# Designing a minibinder against a CENP-V/GFA domain-containing protein

The target is a CENP-V/GFA domain-containing protein from leotiomyceta.

Target sequence: MSLRSADKSKPYLPLSGGTNDGHSTPTSATATCFCGAVQLAFNPSTVTDVHLCNCTDCHKIHSSLFGCNFVIPDSALQHVRGQNKLTEYSTSKSVGTGNTMTNHFCMVCGSIMYRIGTGFPGKVIMRVGTVDDFSLMEGLMKPEVEQFVKDRVSWLRGVEGARQVEGFAYA

Starting binder sequence: REFSAEDRAFRAEMERDIARAKSPEFRRKLRRQLRQFDYIPAARAAEFRRFYREWMRENAPRDDWDRQ

All structures and binding effects here are computed estimates that only experiments could confirm.

## Q33Y/Q36W/Y39H

Does the Q33Y/Q36W/Y39H candidate retain less affinity for the target than the starting design?

Prediction: No, it holds more. On binder helix 2, W36 gives up glutamine's hydrogen bonds to target S135 and L140 but spreads its ring across P26, P44, S45, L136 and L140. Y33 hydrogen-bonds to the backbone of target S45, which Q33 only grazed, and H39 keeps tyrosine's packing on target E138 and G139. Covering more nonpolar surface plausibly helps, though no change is tested alone. This candidate becomes the parent sequence.

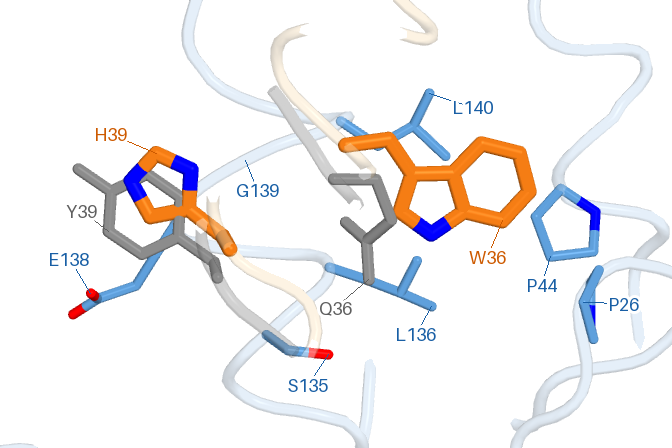
Q36W and Y39H near target P26, P44, L136 and E138, with old side chains gray, new ones orange and target residues blue. Dashes in these pictures mark polar contacts in a single prediction; a bond that most other predictions lack is treated as absent in the text.

## K29Q/R32E/E47D

What happens to binding if we go with K29Q/R32E/E47D?

Prediction: It gets much weaker, and no reliable complex emerges. In the parent sequence, R32 forms a salt bridge with target E144, so glutamate there would probably be repelled. The other changes alter K29's contact with the target backbone and shorten E47, which rests on target P26.

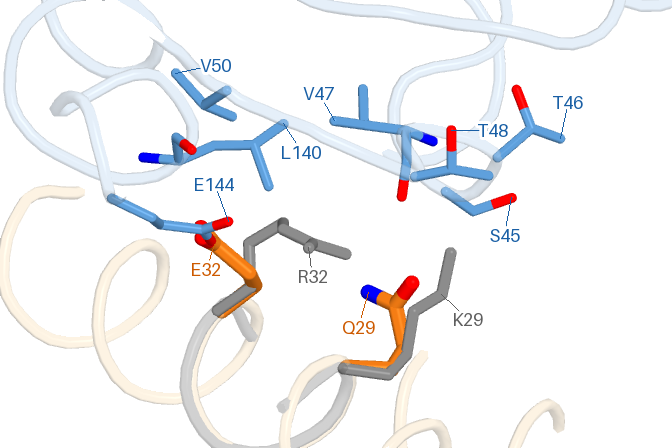
R32E and K29Q overlaid on the parent pose near target V47 and E144.

## R32F/P41Y/R44D/E47I

Consider R32F/P41Y/R44D/E47I. Does it raise, lower, or preserve binding?

Prediction: It lowers it sharply, leaving the binder's placement uncertain. R44, on binder helix 3, pairs with target D133 and hydrogen-bonds to S24 and S135. Aspartate reverses that charge, while F32 cannot form the salt bridge to target E144.

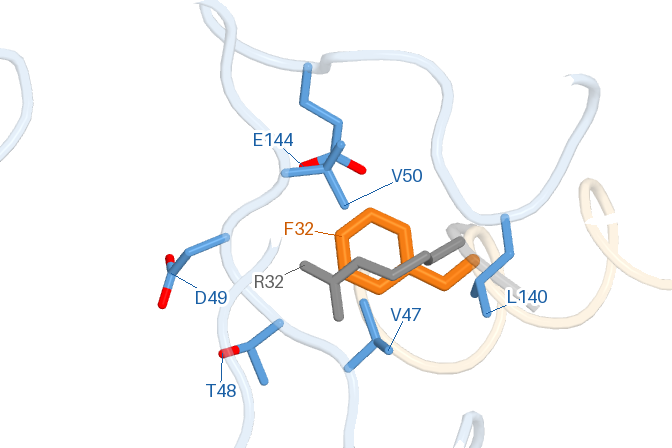
R32F near target V47, T48 and E144.

## K29L/W36Y/R44Y/F48S

Does K29L/W36Y/R44Y/F48S retain less affinity than the parent sequence?

Prediction: Yes, far less, with no dependable binding position. Leucine lacks the amine that K29 offers the backbone of target S45 and V47, and Y44 has no positive charge for target D133. These losses may matter more than that of binder F48, which only brushes target P26.

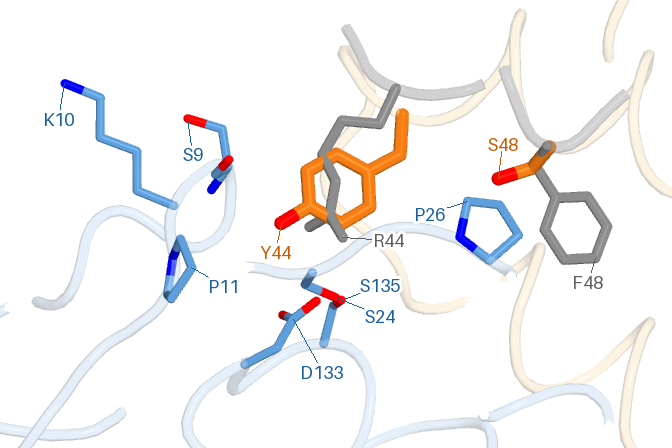
R44Y and F48S overlaid on the parent pose near target P26 and D133.

## Y33N/W36N/I40H

What happens to binding with Y33N/W36N/I40H?

Prediction: It weakens greatly, and the model cannot settle on a complex. Two aromatic rings on binder helix 2 give way to small, polar asparagines, probably uncovering the patch around target P44, S45 and L136. Binder I40 had little contact to lose.

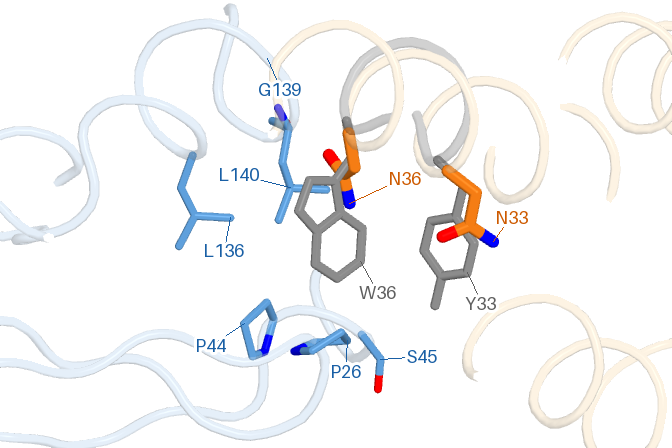
W36N and Y33N overlaid on the parent pose near target P44, S45 and L136.

## Y33F/H39V/R44T

Consider Y33F/H39V/R44T. Does binding rise, fall, or hold?

Prediction: It falls steeply, with no trustworthy pose. F33 lacks the hydroxyl for bonding to target S45, and T44 is short and uncharged where arginine reached target D133. Valine also offers target E138 and G139 less surface than histidine.

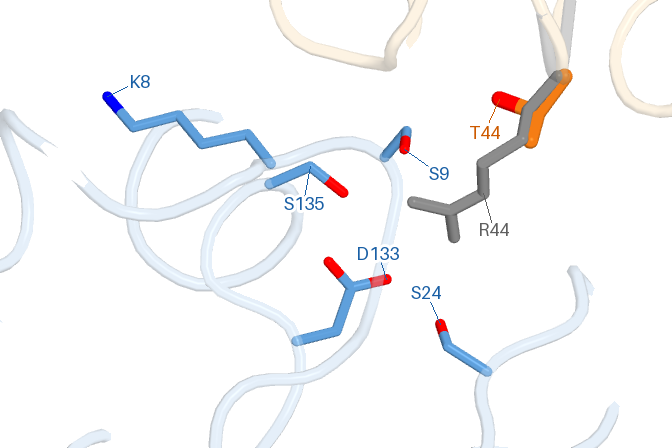
R44T overlaid on the parent pose near target S24, D133 and S135.

## K29Y/R32I/Y33L/W36S

Does K29Y/R32I/Y33L/W36S keep less affinity than the parent sequence?

Prediction: Yes, much less, and its docking is unresolved. All four changes fall on the contact face of binder helix 2. Isoleucine cannot pair with target E144, and serine is probably too small to replace tryptophan against target L136 and L140.

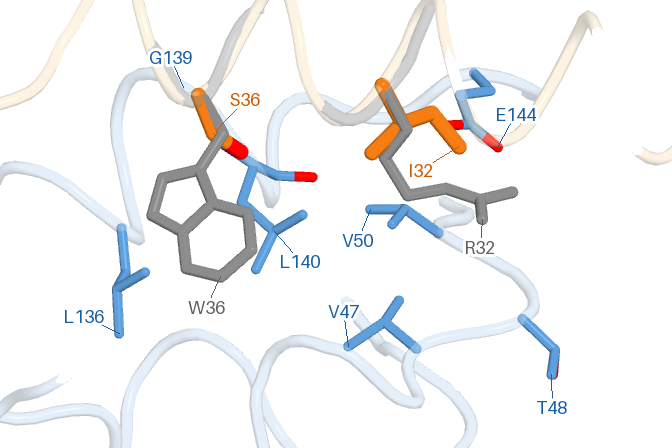
R32I and W36S overlaid on the parent pose near target L136, L140 and E144.

## R35M/E47Y/F48M/F51L

What happens if we go with R35M/E47Y/F48M/F51L?

Prediction: Binding gets far weaker, without a convincing complex. Binder R35 bonds to the backbone of target G139 and K142 and forms a second salt bridge to E144, roles methionine cannot fill. The other three changes reshape helix 3 where it meets target P26.

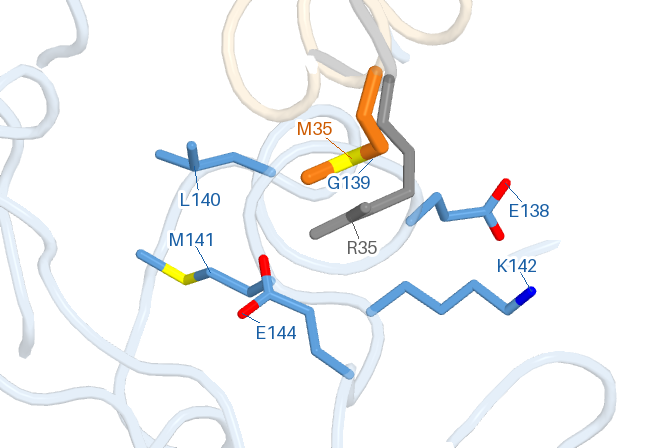
R35M overlaid on the parent pose near target G139, K142 and E144.

## R32L/Y33F/R44A/F51V

Consider R32L/Y33F/R44A/F51V. Does it raise, lower, or preserve binding?

Prediction: It lowers it greatly. L32 and F33 still touch target E144 and S45, but without their predecessors' polar bonds. A44 loses the salt bridge to target D133, and V51 keeps only P26 of phenylalanine's three target partners. Binder R28 now pairs with target E144 in place of R32 and R35, apparently too little compensation.

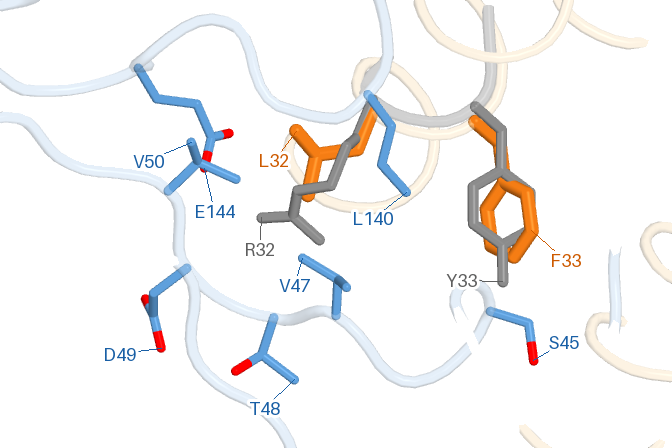
R32L and Y33F near target S45, T48 and E144.

## R44A/E47Q/F51I

Does R44A/E47Q/F51I retain less affinity than the parent sequence?

Prediction: Yes, far less. A44 and Q47 lie against target P26, but arginine's bonds to target S24, D133 and S135 are gone, and I51 makes only glancing contact. The binder gains contacts along target S9 to P11 while its K29 loses both backbone bonds, suggesting a shift in position.

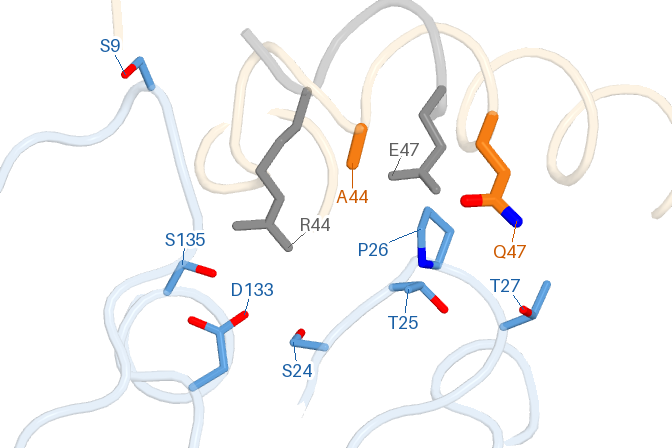
R44A and E47Q near target S24, P26 and D133.

## Y33F/W36M/R44D/F51Y

What happens to binding with Y33F/W36M/R44D/F51Y?

Prediction: It drops heavily, and no pose is credible. Three changes keep some nonpolar bulk, although flexible methionine may cover target P44 and L136 less well than tryptophan. The fourth again places an acid where the binder faces target D133, a likely source of repulsion.

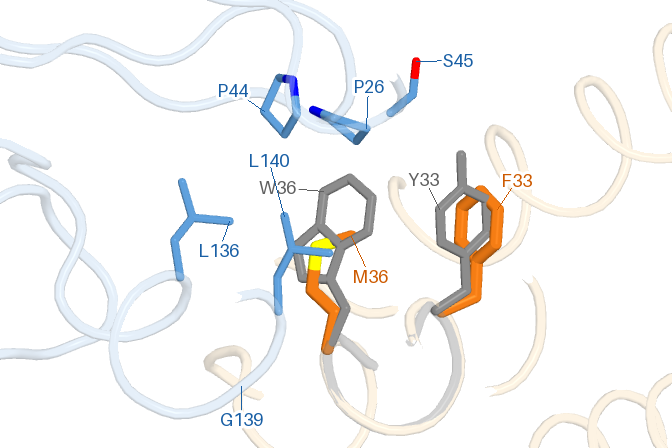
W36M and Y33F overlaid on the parent pose near target P44, S45 and L136.

## K29L/R32A/P41L/R44S

Consider K29L/R32A/P41L/R44S. Does binding rise, fall, or hold?

Prediction: It falls a long way, with no clear placement. Three positive charges leave the binder, including partners of target E144 and D133, which could well explain the result. The loop proline beside target S9 is also replaced.

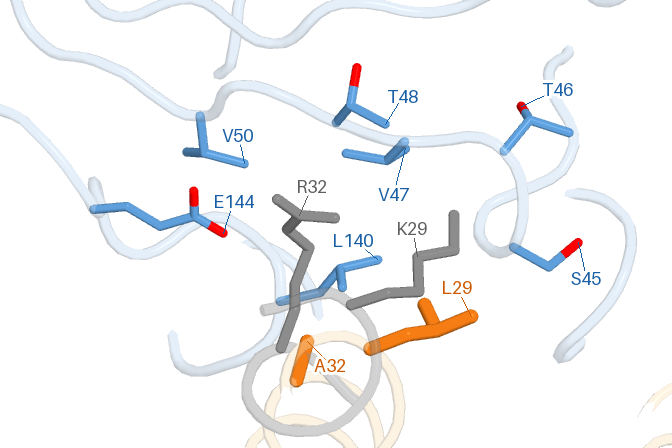
R32A and K29L near target S45, V47 and E144.

## Y33L/R35K/R44K

Does Y33L/R35K/R44K keep less affinity than the parent sequence?

Prediction: Yes, it keeps less. K35 preserves the salt bridge to target E144, but K44 loses target D133 and S135, and L33 no longer holds target S45. Charge alone seems insufficient at binder position 44, where arginine's longer, forked side chain can engage several partners.

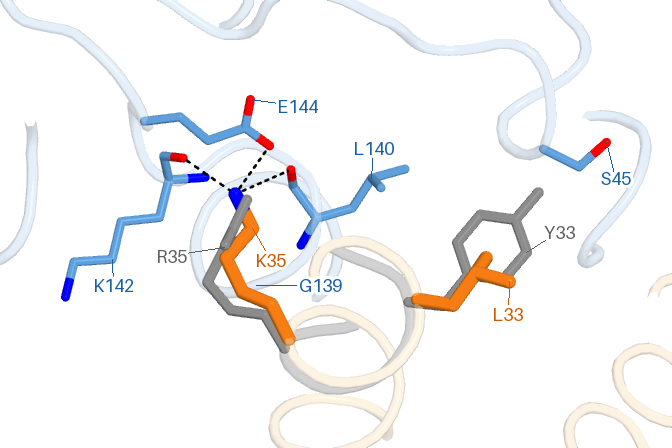
R35K and Y33L near target S45, K142 and E144.

## K29L/R32K/Y33H

What happens if we go with K29L/R32K/Y33H?

Prediction: Binding gets much weaker. K32 keeps arginine's polar bonds, but L29 and H33 lose steady contact with the target. Binder R35, though unchanged, loses its backbone bonds and salt bridge and sits near the like charge of target K142. The disruption thus appears to spread along helix 2.

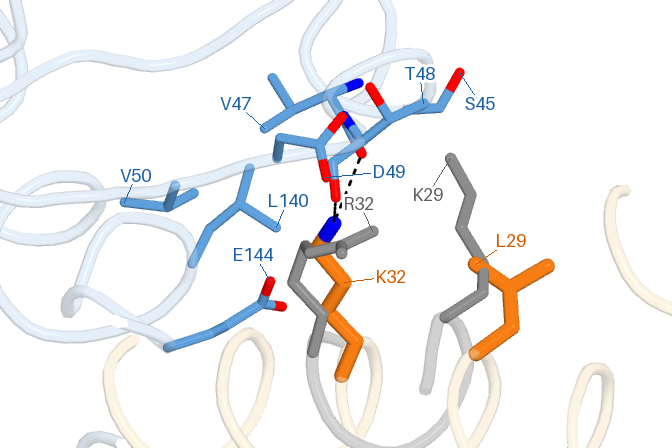
R32K and K29L near target V47, T48 and E144.

## K29E/H39F/R44L/F51V

Consider K29E/H39F/R44L/F51V. Does it raise, lower, or preserve binding?

Prediction: It lowers it severely, and the complex is poorly defined. Glutamate cannot donate hydrogen bonds to the target backbone as K29 does, and L44 brings a nonpolar group to the polar site around target D133. V51 also removes a ring from beside target P26.

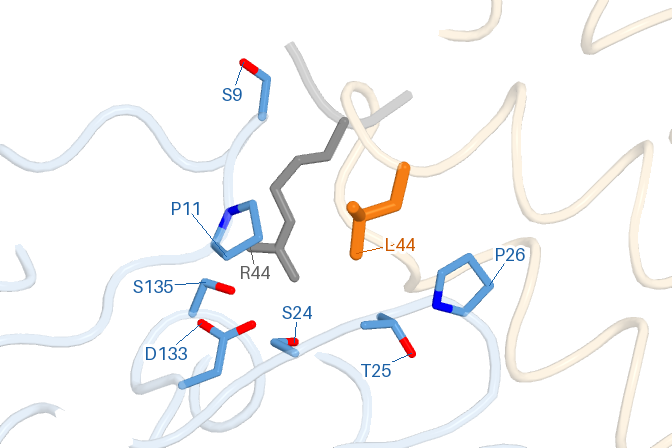
R44L near target S24, D133 and S135.

## I40V/P41L/F51W

Does I40V/P41L/F51W retain less affinity than the parent sequence?

Prediction: Yes, much less. In the binder's loop, V40 makes no lasting contact, while L41 extends proline's packing on target S9 to K8 and K10. W51 loses target T27, and binder K29 and R35 each lose a backbone bond. These modest differences do not fully explain the drop, though proline may help hold the loop's shape.

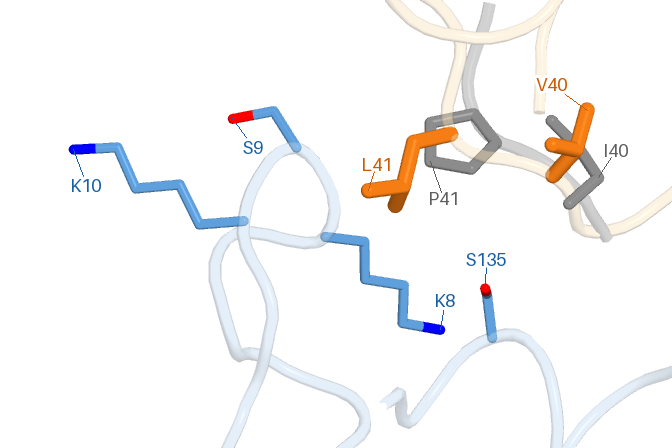
P41L and I40V near target K8, S9 and K10.

## R32G/E47Q/F51H

What happens to binding with R32G/E47Q/F51H?

Prediction: It becomes far weaker, with no reliable docking. Glycine removes the side chain that meets target V47, T48 and E144, and may loosen binder helix 2. Histidine is smaller and more polar than the phenylalanine lying on target P26.

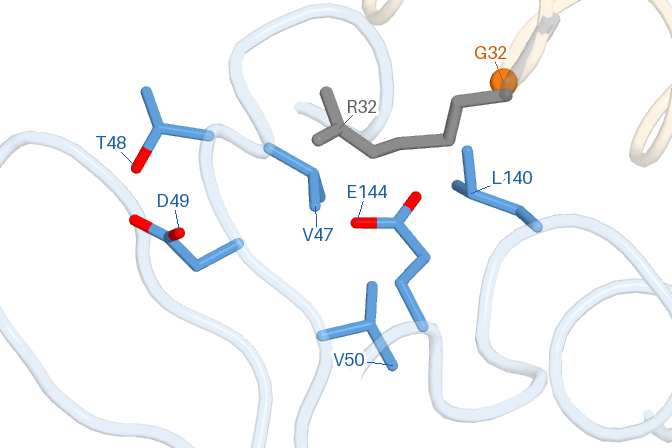
R32G overlaid on the parent pose near target V47, T48 and E144.

## E25A/K29Q/I40T/P61D

Consider E25A/K29Q/I40T/P61D. Does it raise, lower, or preserve binding?

Prediction: It raises it. Q29 keeps lysine's backbone bond to target V47 but not to S45, while A25, T40 and D61 make no steady contact. Binder P41 gains packing on target S135, and R32 trades its backbone bonds and its contact with target L140 for packing on E144. The contacts do not clearly explain the gain, although alanine may stabilize the helix. This candidate becomes the parent sequence.

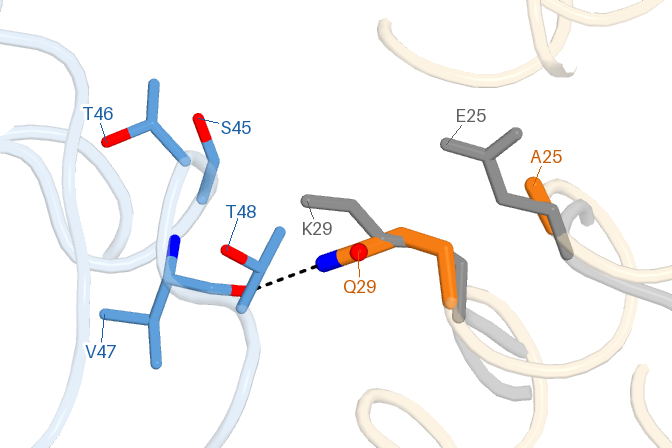
K29Q and E25A near target S45, V47 and T48.

## The resulting design

The best design carries E25A/K29Q/Q33Y/Q36W/Y39H/I40T/P61D. It has a confidently modelled interface and is predicted to bind far better than the starting design.

Final binder sequence: REFSAEDRAFRAEMERDIARAKSPAFRRQLRRYLRWFDHTPAARAAEFRRFYREWMRENADRDDWDRQ

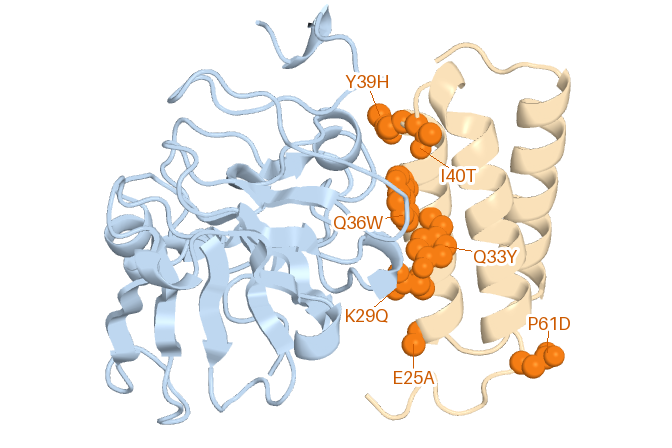
The final complex, with the target pale blue, the binder pale orange and side chains that differ from the start as orange spheres.

## What this target wants from a binder

The predictions favor an aromatic core flanked by arginines. Binder W36 covers target P26, P44, L136 and L140, while Y33 and F51 lie against target S45, with F51 also on P26. Binder R32 and R35 pair with target E144, and R44 links target D133, S24 and S135. At the edges, the models favor a hydrogen-bond donor at binder position 29, H39 against target E138 and G139, and P41 beside target S9.

They disfavor acidic or uncharged replacements for these arginines, lysine at position 44, and smaller side chains in the aromatic core. Every candidate combines several changes, so these preferences are inferred from patterns and contacts, and no single residue's contribution is established.